The starting design is an 86-residue helical minibinder that sits against a Cse2 family CRISPR-associated protein from Cyanophyceae.

Target sequence: MSTTQISSHNRLERAKKFLQEIKDRLKNDTGAKAAFKRALSGEHHHLRKIYPFVLPYLQGIPEQEQDIWIFVACLSVYHDQDMEPEVSNFAKSCRELQDSTESKGPERRFRALLETDLDYTEYPIIALVKQMKSKKDRKISVYYPQLIADLCLWNHPDQVVQDRWAKTFWQVSSSGSAKAEETDDVSSEVSDDLREDVG

Starting binder sequence: SKYEEIAEIVKELIKQGKREEAYEILAQMANEDIERLARYVLRKYGGIERHRERLESVFNAKDVFPSPRRYYTELRNAVFRVLAGA

In silico complex, binder last:
């Protein structure tokens, strides 16, 4: 018996198709693009203005995921670039952002994002993407299909997305690093060992 | 039943080490279906105390969660943990 609906490859391919359909739908429609950018505020009246453009392409997407797909679609209009950039996931984009500056701001935002519940991830993500966009001299791409897929799995009890993002950002293989401090609000020195309960 | 089939697919994927794919099934289910699956899983595996405690703690706290989304997230996670340990 085939269960094609459970493949993670199918979700990524569906996200690619969705984002391409939005891009095609908004082609040459500056008013709609402006509406998508305003919808990043999350305010009801801004979101409702983009529903005619986005909801037709969300048929078949689970109800609890649709906010994620809409959010990332708005991000993709705000910081438009190639649909298949060289970066593998959002954490790689954040690494490039950190590498582009002497400020530790991107690292602090990224660390905070990894500890954030899904319901509150939009603002930290928007802040990071705004910084990525402001680096016009240096192209910092975001792979939006993977961002959709990753946010849809954010609540995985093993924190598989957060762990993969942490490893990508810090490029660490030093799993044996000694670390006495367990609190995030005191120390800025972090070995990236995410603690997981695997049951 | 529908929920028996889903539970067996999730268990099999977990045994194969495909834990992301297993959770994807639960993540994509409607909230109503997750609640029905959770009740099936409690009925089938609730004879084991740790499984019962995981599911009942979420059901009993339904009105205490900050939002329905948090409740259904915890319910999905409890189902996943029970099926991973079954």
């Amino acid at each position: 018996m085939s269960t094609t609906q459970i493949s993670s490859h199918n979700r990524l391919e569906r996200a690619k198709k969705f984002l391409q359909e939005i891009k095609d739908r908004l082609k040459n429609d500056t008013g709609a693009k402006a509406a998508f950018k305003r919808a990043l505020s999350g305010e009801h009246h801004h979101l409702r203005k983009i529903y005619p453009f986005v909801l037709p392409y969300l048929q078949g997407i689970p109800e609890q995921e649709q906010d994620i797909w809409i959010f990332v679609a708005c991000l993709s209009v705000y910081h438009d670039q190639d649909m298949e950039p060289e970066v593998s996931n959002f954490a790689k984009s954040c690494r490039e952002l950190q590498d582009s500056t002497e400020s530790k701001g991107p690292e602090r935002r990224f660390r905070a994002l990894l500890e954030t519940d899904l319901d509150y991830t939009e603002y930290p993500i928007i802040a990071l993407v705004k910084q990525m966009k402001s680096k016009k001299d240096r192209k910092i791409s975001v792979y939006y299909p993977q961002l959709i897929a990753d946010l849809c799995l954010w609540n995985h009890p093993d924190q598989v997305v957060q762990d993969r993002w942490a490893k990508t950002f810090w490029q660490v293989s030093s799993s044996g690093s000694a670390k006495a401090e367990e609190t995030d609000d005191v120390s800025s020195e972090v070995s990236d060992d995410l603690r997981e309960d695997v049951g | 039943s529908k929920y028996e089939e889903i539970a067996e697919i999730v268990k099999e994927l977990i045994k194969q080490g495909k834990r992301e794919e297993a959770y994807e099934i639960l993540a994509q289910m409607a909230n109503e279906d997750i609640e029905r699956l959770a009740r099936y899983v409690l009925r089938k595996y609730g004879g084991i105390e740790r499984h019962r405690e995981r599911l009942e703690s979420v059901f009993n706290a339904k009105d205490v969660f900050p939002s329905p989304r948090r409740y259904y997230t915890e319910l999905r996670n409890a189902v996943f943990r029970v099926l991973a340990g079954a």

Every structure and binding outcome here comes from computation, not from experiment.

The binder presents mainly helices 2 and 5 to the target. On helix 2, R19, E20 and E24 form salt bridges with the target's D158, R164 and R11, respectively. On helix 5, R69 and R70 pair with the target's D119 and D117. Binder residues Y23, T73, N77 and F80 gather around the target loop of N155, H156 and P157, while the backbone of binder A27 and M29 hydrogen-bonds to target Q64.

Each step makes one swap in the parent sequence, meaning the best design so far, and is judged against it.

## Step 1: R69→F

Q: What does R69→F do on the binder's helix 5?

A: The modelled interface deteriorates sharply. Arginine forms a salt bridge with target D119, whereas the phenylalanine variant cannot be placed reliably on the target. An uncharged aromatic ring is probably a poor partner for that carboxylate. The parent sequence keeps R69.

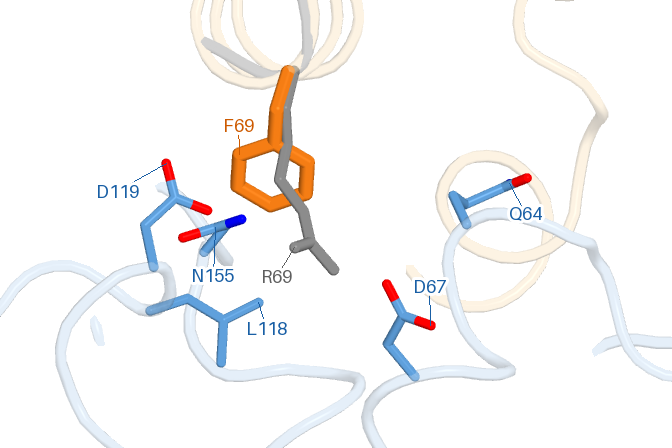
R69→F, with the old side chain in gray, the new one in orange, and target Q64, D67, L118, D119 and N155 in blue. The close-ups each come from a single predicted structure, whose polar contacts are dashed; the description keeps to bonds found in a majority of the models.

## Step 2: E24→D

Q: How does the design respond when E24→D shortens an acidic side chain on helix 2?

A: The modelled interface improves. Aspartate retains the salt bridge to target R11 and the contact with L153, and adds a hydrogen bond to target S7. The shorter chain may hold the same charge in a better position. D24 is carried forward.

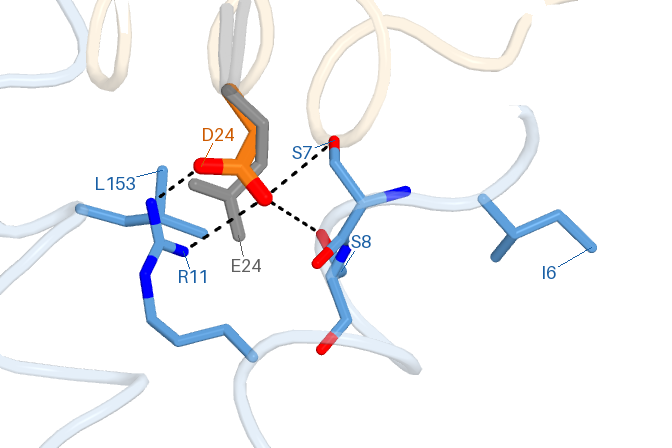
E24→D beside target I6, S7, S8, R11 and L153.

## Step 3: R54→L

Q: What follows from R54→L, which trades charge for a hydrophobic side chain on helix 4?

A: The modelled interface is essentially unchanged. Neither residue makes lasting contact with the target, which likely explains why such different chemistry matters so little. R54 stays.

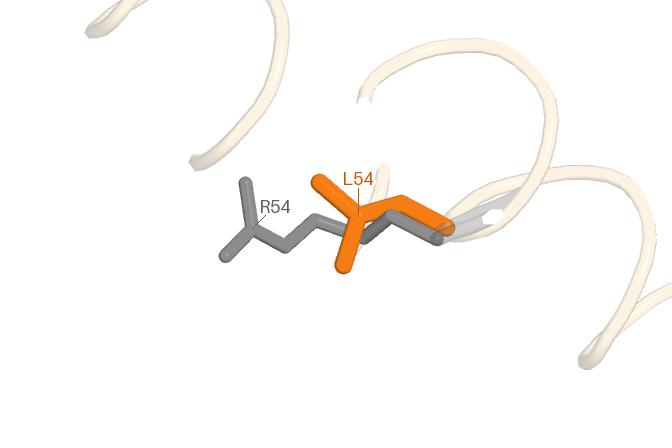
R54→L, with no target residue near enough to be drawn.

## Step 4: N77→Y

Q: N77→Y puts an aromatic ring on helix 5. What is the result?

A: There is a large deterioration in the modelled interface. Asparagine hydrogen-bonds to the backbone of target N155 and rests against P157. With tyrosine, no dependable bound arrangement emerges, perhaps because the ring is too large to fit beside this loop. The swap is dropped.

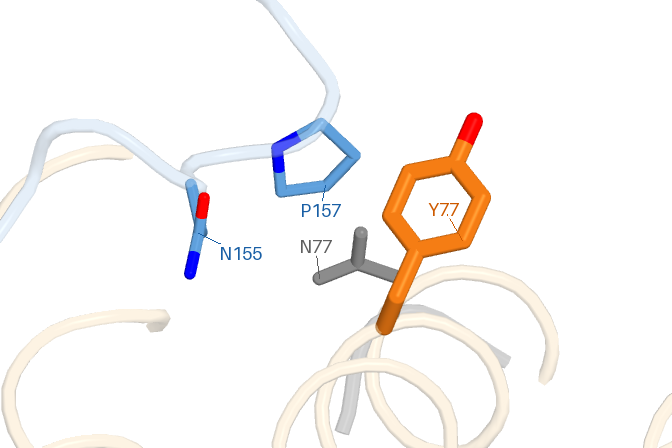
N77→Y next to target N155 and P157.

## Step 5: Y23→R

Q: What happens when Y23→R replaces a ring on helix 2 with a flexible, charged chain?

A: The modelled interface deteriorates severely. Tyrosine lies across target N155, H156 and P157, while the arginine variant's position on the target is uncertain. Aromatic faces generally fit well against proline and histidine, and arginine probably cannot supply the same surface. Y23 remains.

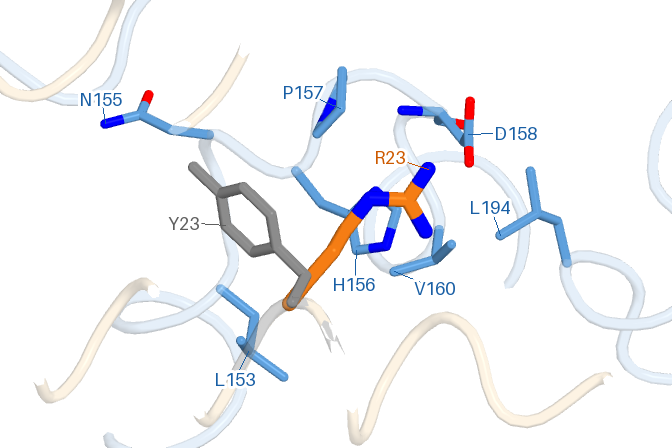
Y23→R laid onto the earlier design's pose, near target L153, N155, H156, P157 and D158.

## Step 6: D24→Q

Q: How does a neutral amide fare on helix 2 with D24→Q?

A: The modelled interface deteriorates. Glutamine still touches target L153, but the salt bridge to R11 and the hydrogen bond to S7 disappear. Both acids tried here pair with target R11, so negative charge appears useful, with length refining the fit. The parent sequence retains D24.

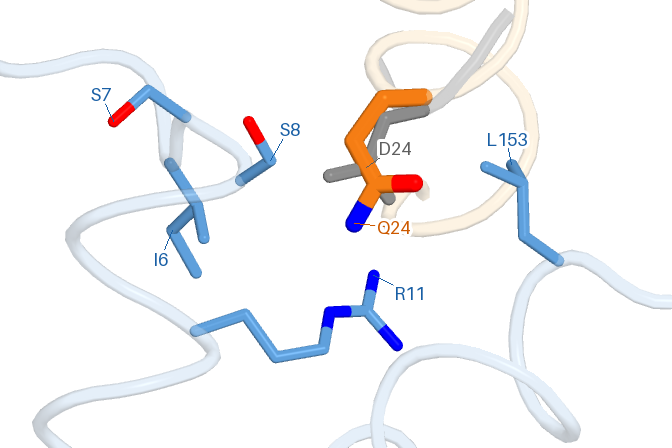
D24→Q among target I6, S7, S8, R11 and L153.

## Step 7: I25→E

Q: What is the effect of I25→E, which makes a hydrophobic position on helix 2 acidic?

A: This swap makes the modelled interface deteriorate. Isoleucine has no persistent target contact in the parent sequence, and glutamate only grazes target Q5 and S8. These contacts do not explain the loss, although removing a hydrophobic residue could disturb the binder's own packing. I25 is kept.

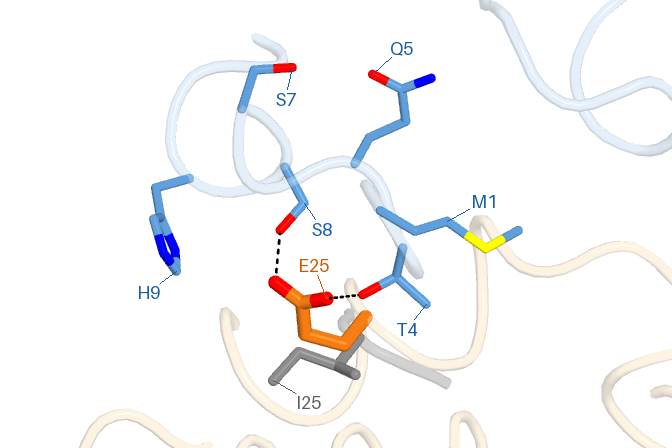
I25→E with target M1, T4, Q5, S7, S8 and H9.

## Step 8: R76→H

Q: Where does R76→H, on helix 5, leave the design?

A: Its modelled interface deteriorates greatly. Arginine only brushes target Q64, yet the histidine variant has no trustworthy placement. So light a contact does not account for so large an effect; arginine's reach or charge may matter in ways the contacts miss. The swap is not kept.

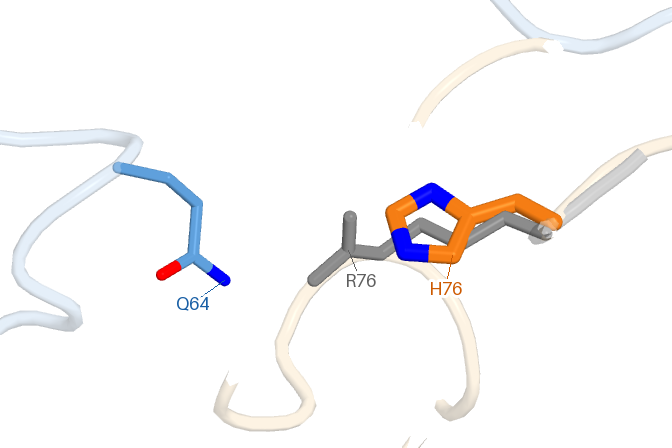
R76→H overlaid on the earlier design's pose, beside target Q64.

## Step 9: E20→A

Q: E20→A trims a helix 2 side chain to a methyl group. What comes of it?

A: A steep deterioration of the modelled interface follows. Glutamate bridges to target R164 and lies against L153 and V160. Alanine has neither the charge nor the length for those roles, a plausible reason why its binding position is left unresolved. E20 stays in place.

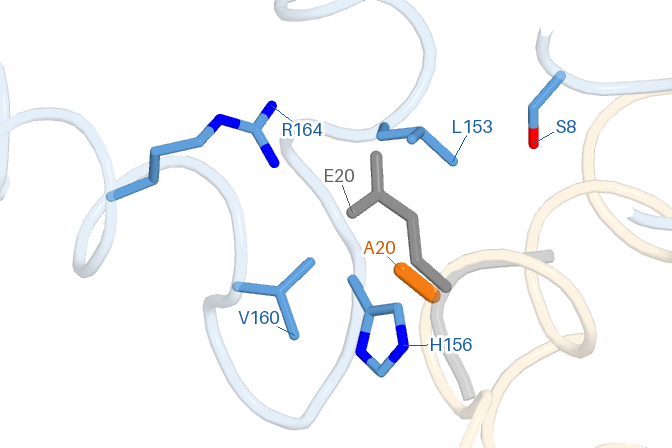
E20→A near target S8, L153, H156, V160 and R164.

## Step 10: R69→K

Q: What does exchanging one basic residue for another, R69→K, do on helix 5?

A: It improves the modelled interface. Lysine preserves the salt bridge to target D119, although arginine's contact with target L118 goes, as does the hydrogen bond from binder T73 to target N155. The contacts leave the gain unexplained. Together with R69→F, the result suggests that positive charge matters here more than arginine's particular shape. K69 joins the parent sequence.

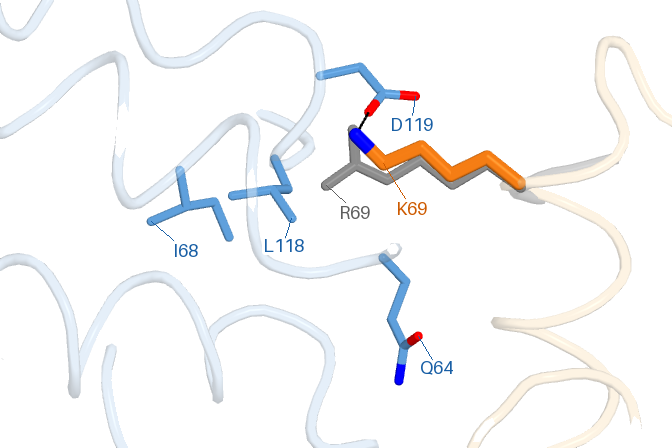
R69→K alongside target Q64, I68, L118 and D119.

## Step 11: N77→V

Q: How does N77→V, bringing a small branched side chain to helix 5, turn out?

A: The modelled interface improves. Valine gives up the hydrogen bond to the backbone of target N155 but stays against P157. A compact hydrophobic group probably suits the proline ring and costs less to remove from water than an amide. Since the hydrogen bond is dispensable, tyrosine's earlier problem looks more like one of size. V77 is carried forward.

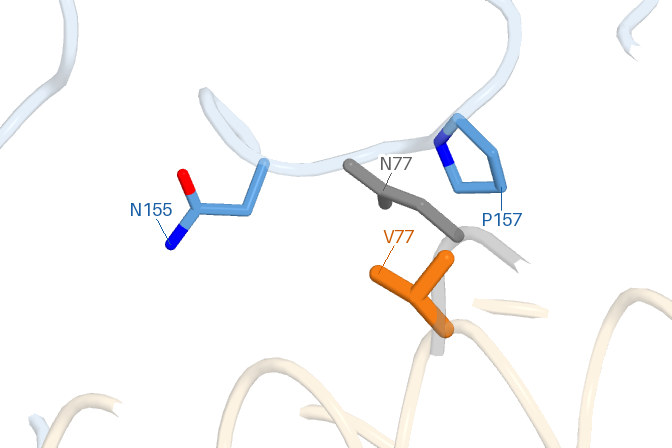
N77→V beside target N155 and P157.

## Step 12: R19→E

Q: What happens when R19→E reverses a charge on helix 2?

A: The modelled interface deteriorates drastically. The backbone hydrogen bond to target H156 survives, but the salt bridge with target D158 gives way to negative charges lying close together. Turning attraction into repulsion is the likely cause. R19 is retained.

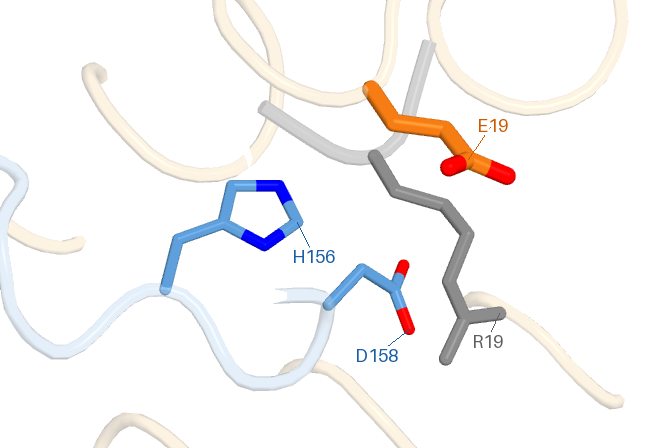
R19→E with target H156 and D158.

## Step 13: R54→V

Q: What does valine do on helix 4 in the swap R54→V?

A: The modelled interface holds about level. Like arginine and leucine, valine has no consistent contact with the target, reinforcing the view that this position lies outside the binding surface. The parent sequence is unchanged.

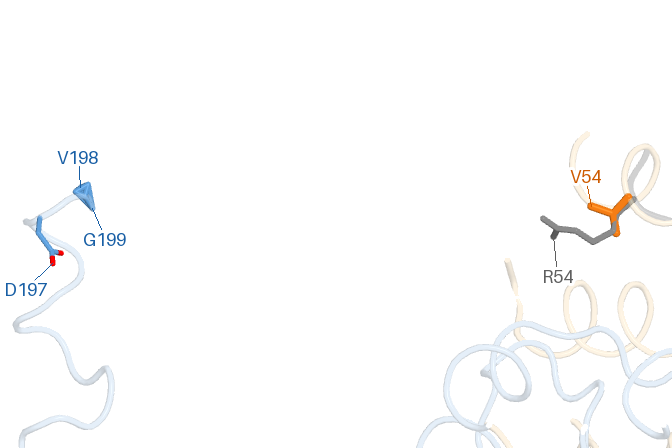
R54→V, drawn with target D197, V198 and G199.

## Step 14: R76→Q

Q: How does the neutral, polar replacement R76→Q fare on helix 5?

A: The modelled interface deteriorates. Arginine rests against target Q64 in the current parent sequence, whereas glutamine hardly reaches it. Binder Q28 also loses its contact with target R11. Glutamine and histidine are both shorter than arginine and lack its dependable positive charge, so either property could matter. R76 stays.

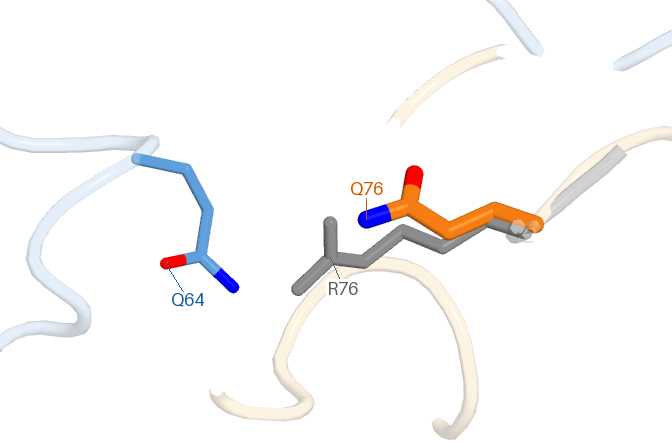
R76→Q next to target Q64.

## Step 15: Q28→W

Q: Q28→W places a large aromatic group at the end of helix 2. What is the outcome?

A: The swap improves the modelled interface. Glutamine touches only target R11, while tryptophan spreads across H9, R11, R14, P62 and E65. Binder D24 also gains a hydrogen bond to target H9. The broad indole probably covers surface that glutamine leaves open, and such rings generally sit well against arginine and proline. W28 enters the parent sequence.

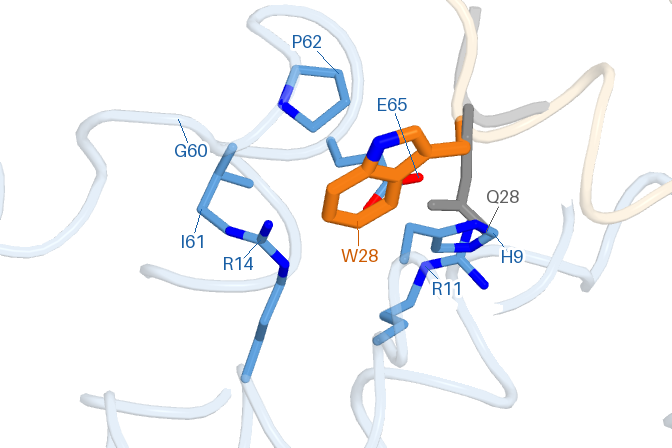
Q28→W among target H9, R11, R14, G60, I61, P62 and E65.

## Step 16: T73→W

Q: What does tryptophan do on helix 5, with T73→W?

A: Here the modelled interface deteriorates. Threonine sits against target N155, and tryptophan touches both N155 and D117. Extra contact need not be favorable: the ring may crowd this polar patch or screen the D117 carboxylate from water. T73 is kept.

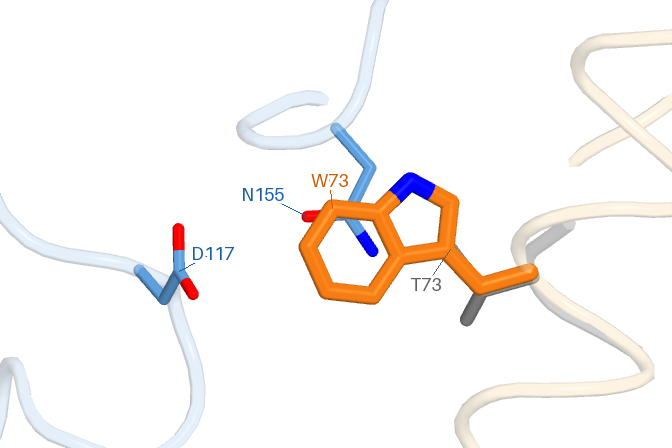
T73→W near target D117 and N155.

## Step 17: V77→F

Q: What results from V77→F, which enlarges a hydrophobic side chain on helix 5?

A: The modelled interface deteriorates heavily. Valine nestles against target P157, but the phenylalanine variant finds no convincing bound position. Tyrosine behaves similarly, which points to the bulk of the ring, more than its hydroxyl, as the trouble. V77 remains.

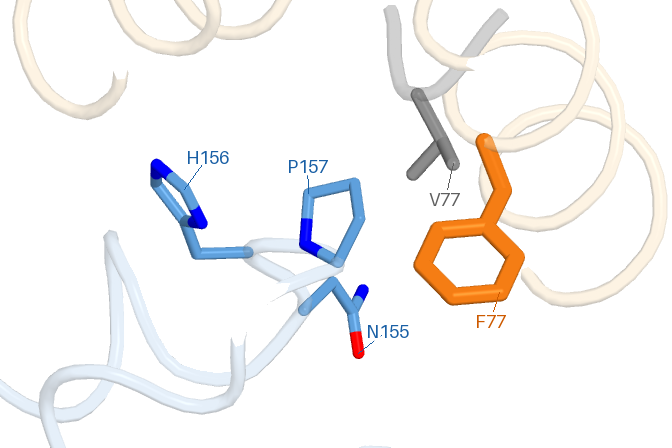
V77→F beside target N155, H156 and P157.

## The best design

The best design of the series carries E24→D, Q28→W, R69→K and N77→V. Its modelled interface is greatly improved over the start and is predicted with confidence.

Final binder sequence: SKYEEIAEIVKELIKQGKREEAYDILAWMANEDIERLARYVLRKYGGIERHRERLESVFNAKDVFPSPKRYYTELRVAVFRVLAGA

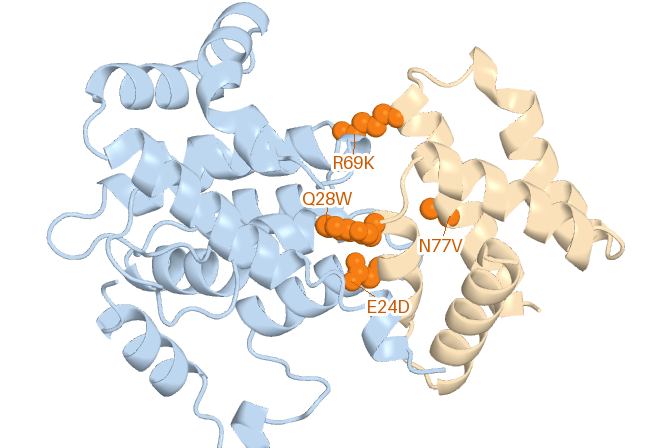
The whole final complex, with the target in pale blue, the binder in pale orange, and side chains that differ from the start as orange spheres.

## What this target wants from a binder

The predictions favor matched charges along helices 2 and 5: binder R19 opposite target D158, E20 opposite R164, D24 opposite R11, and K69 opposite D119. Aspartate is preferred to glutamate at position 24, and lysine to arginine at 69. Binder R70 also pairs with target D117, though no swap tests it.

Around the target's N155 to P157 loop, the favored binder has an aromatic ring at 23, a modest threonine at 73 and a compact hydrophobic valine at 77, with the untested F80 alongside. A large ring is welcome at binder position 28, where tryptophan meets the target surface around R11, R14 and P62. Binder position 76 does best with arginine near target Q64, and position 25 with isoleucine, which touches target I6 in the final complex. Binder position 54 appears indifferent to the swaps tried.

The predictions argue against removing or reversing the paired charges, putting a charged residue at binder position 23 or 25, shortening R76, or adding bulky rings at 73 and 77.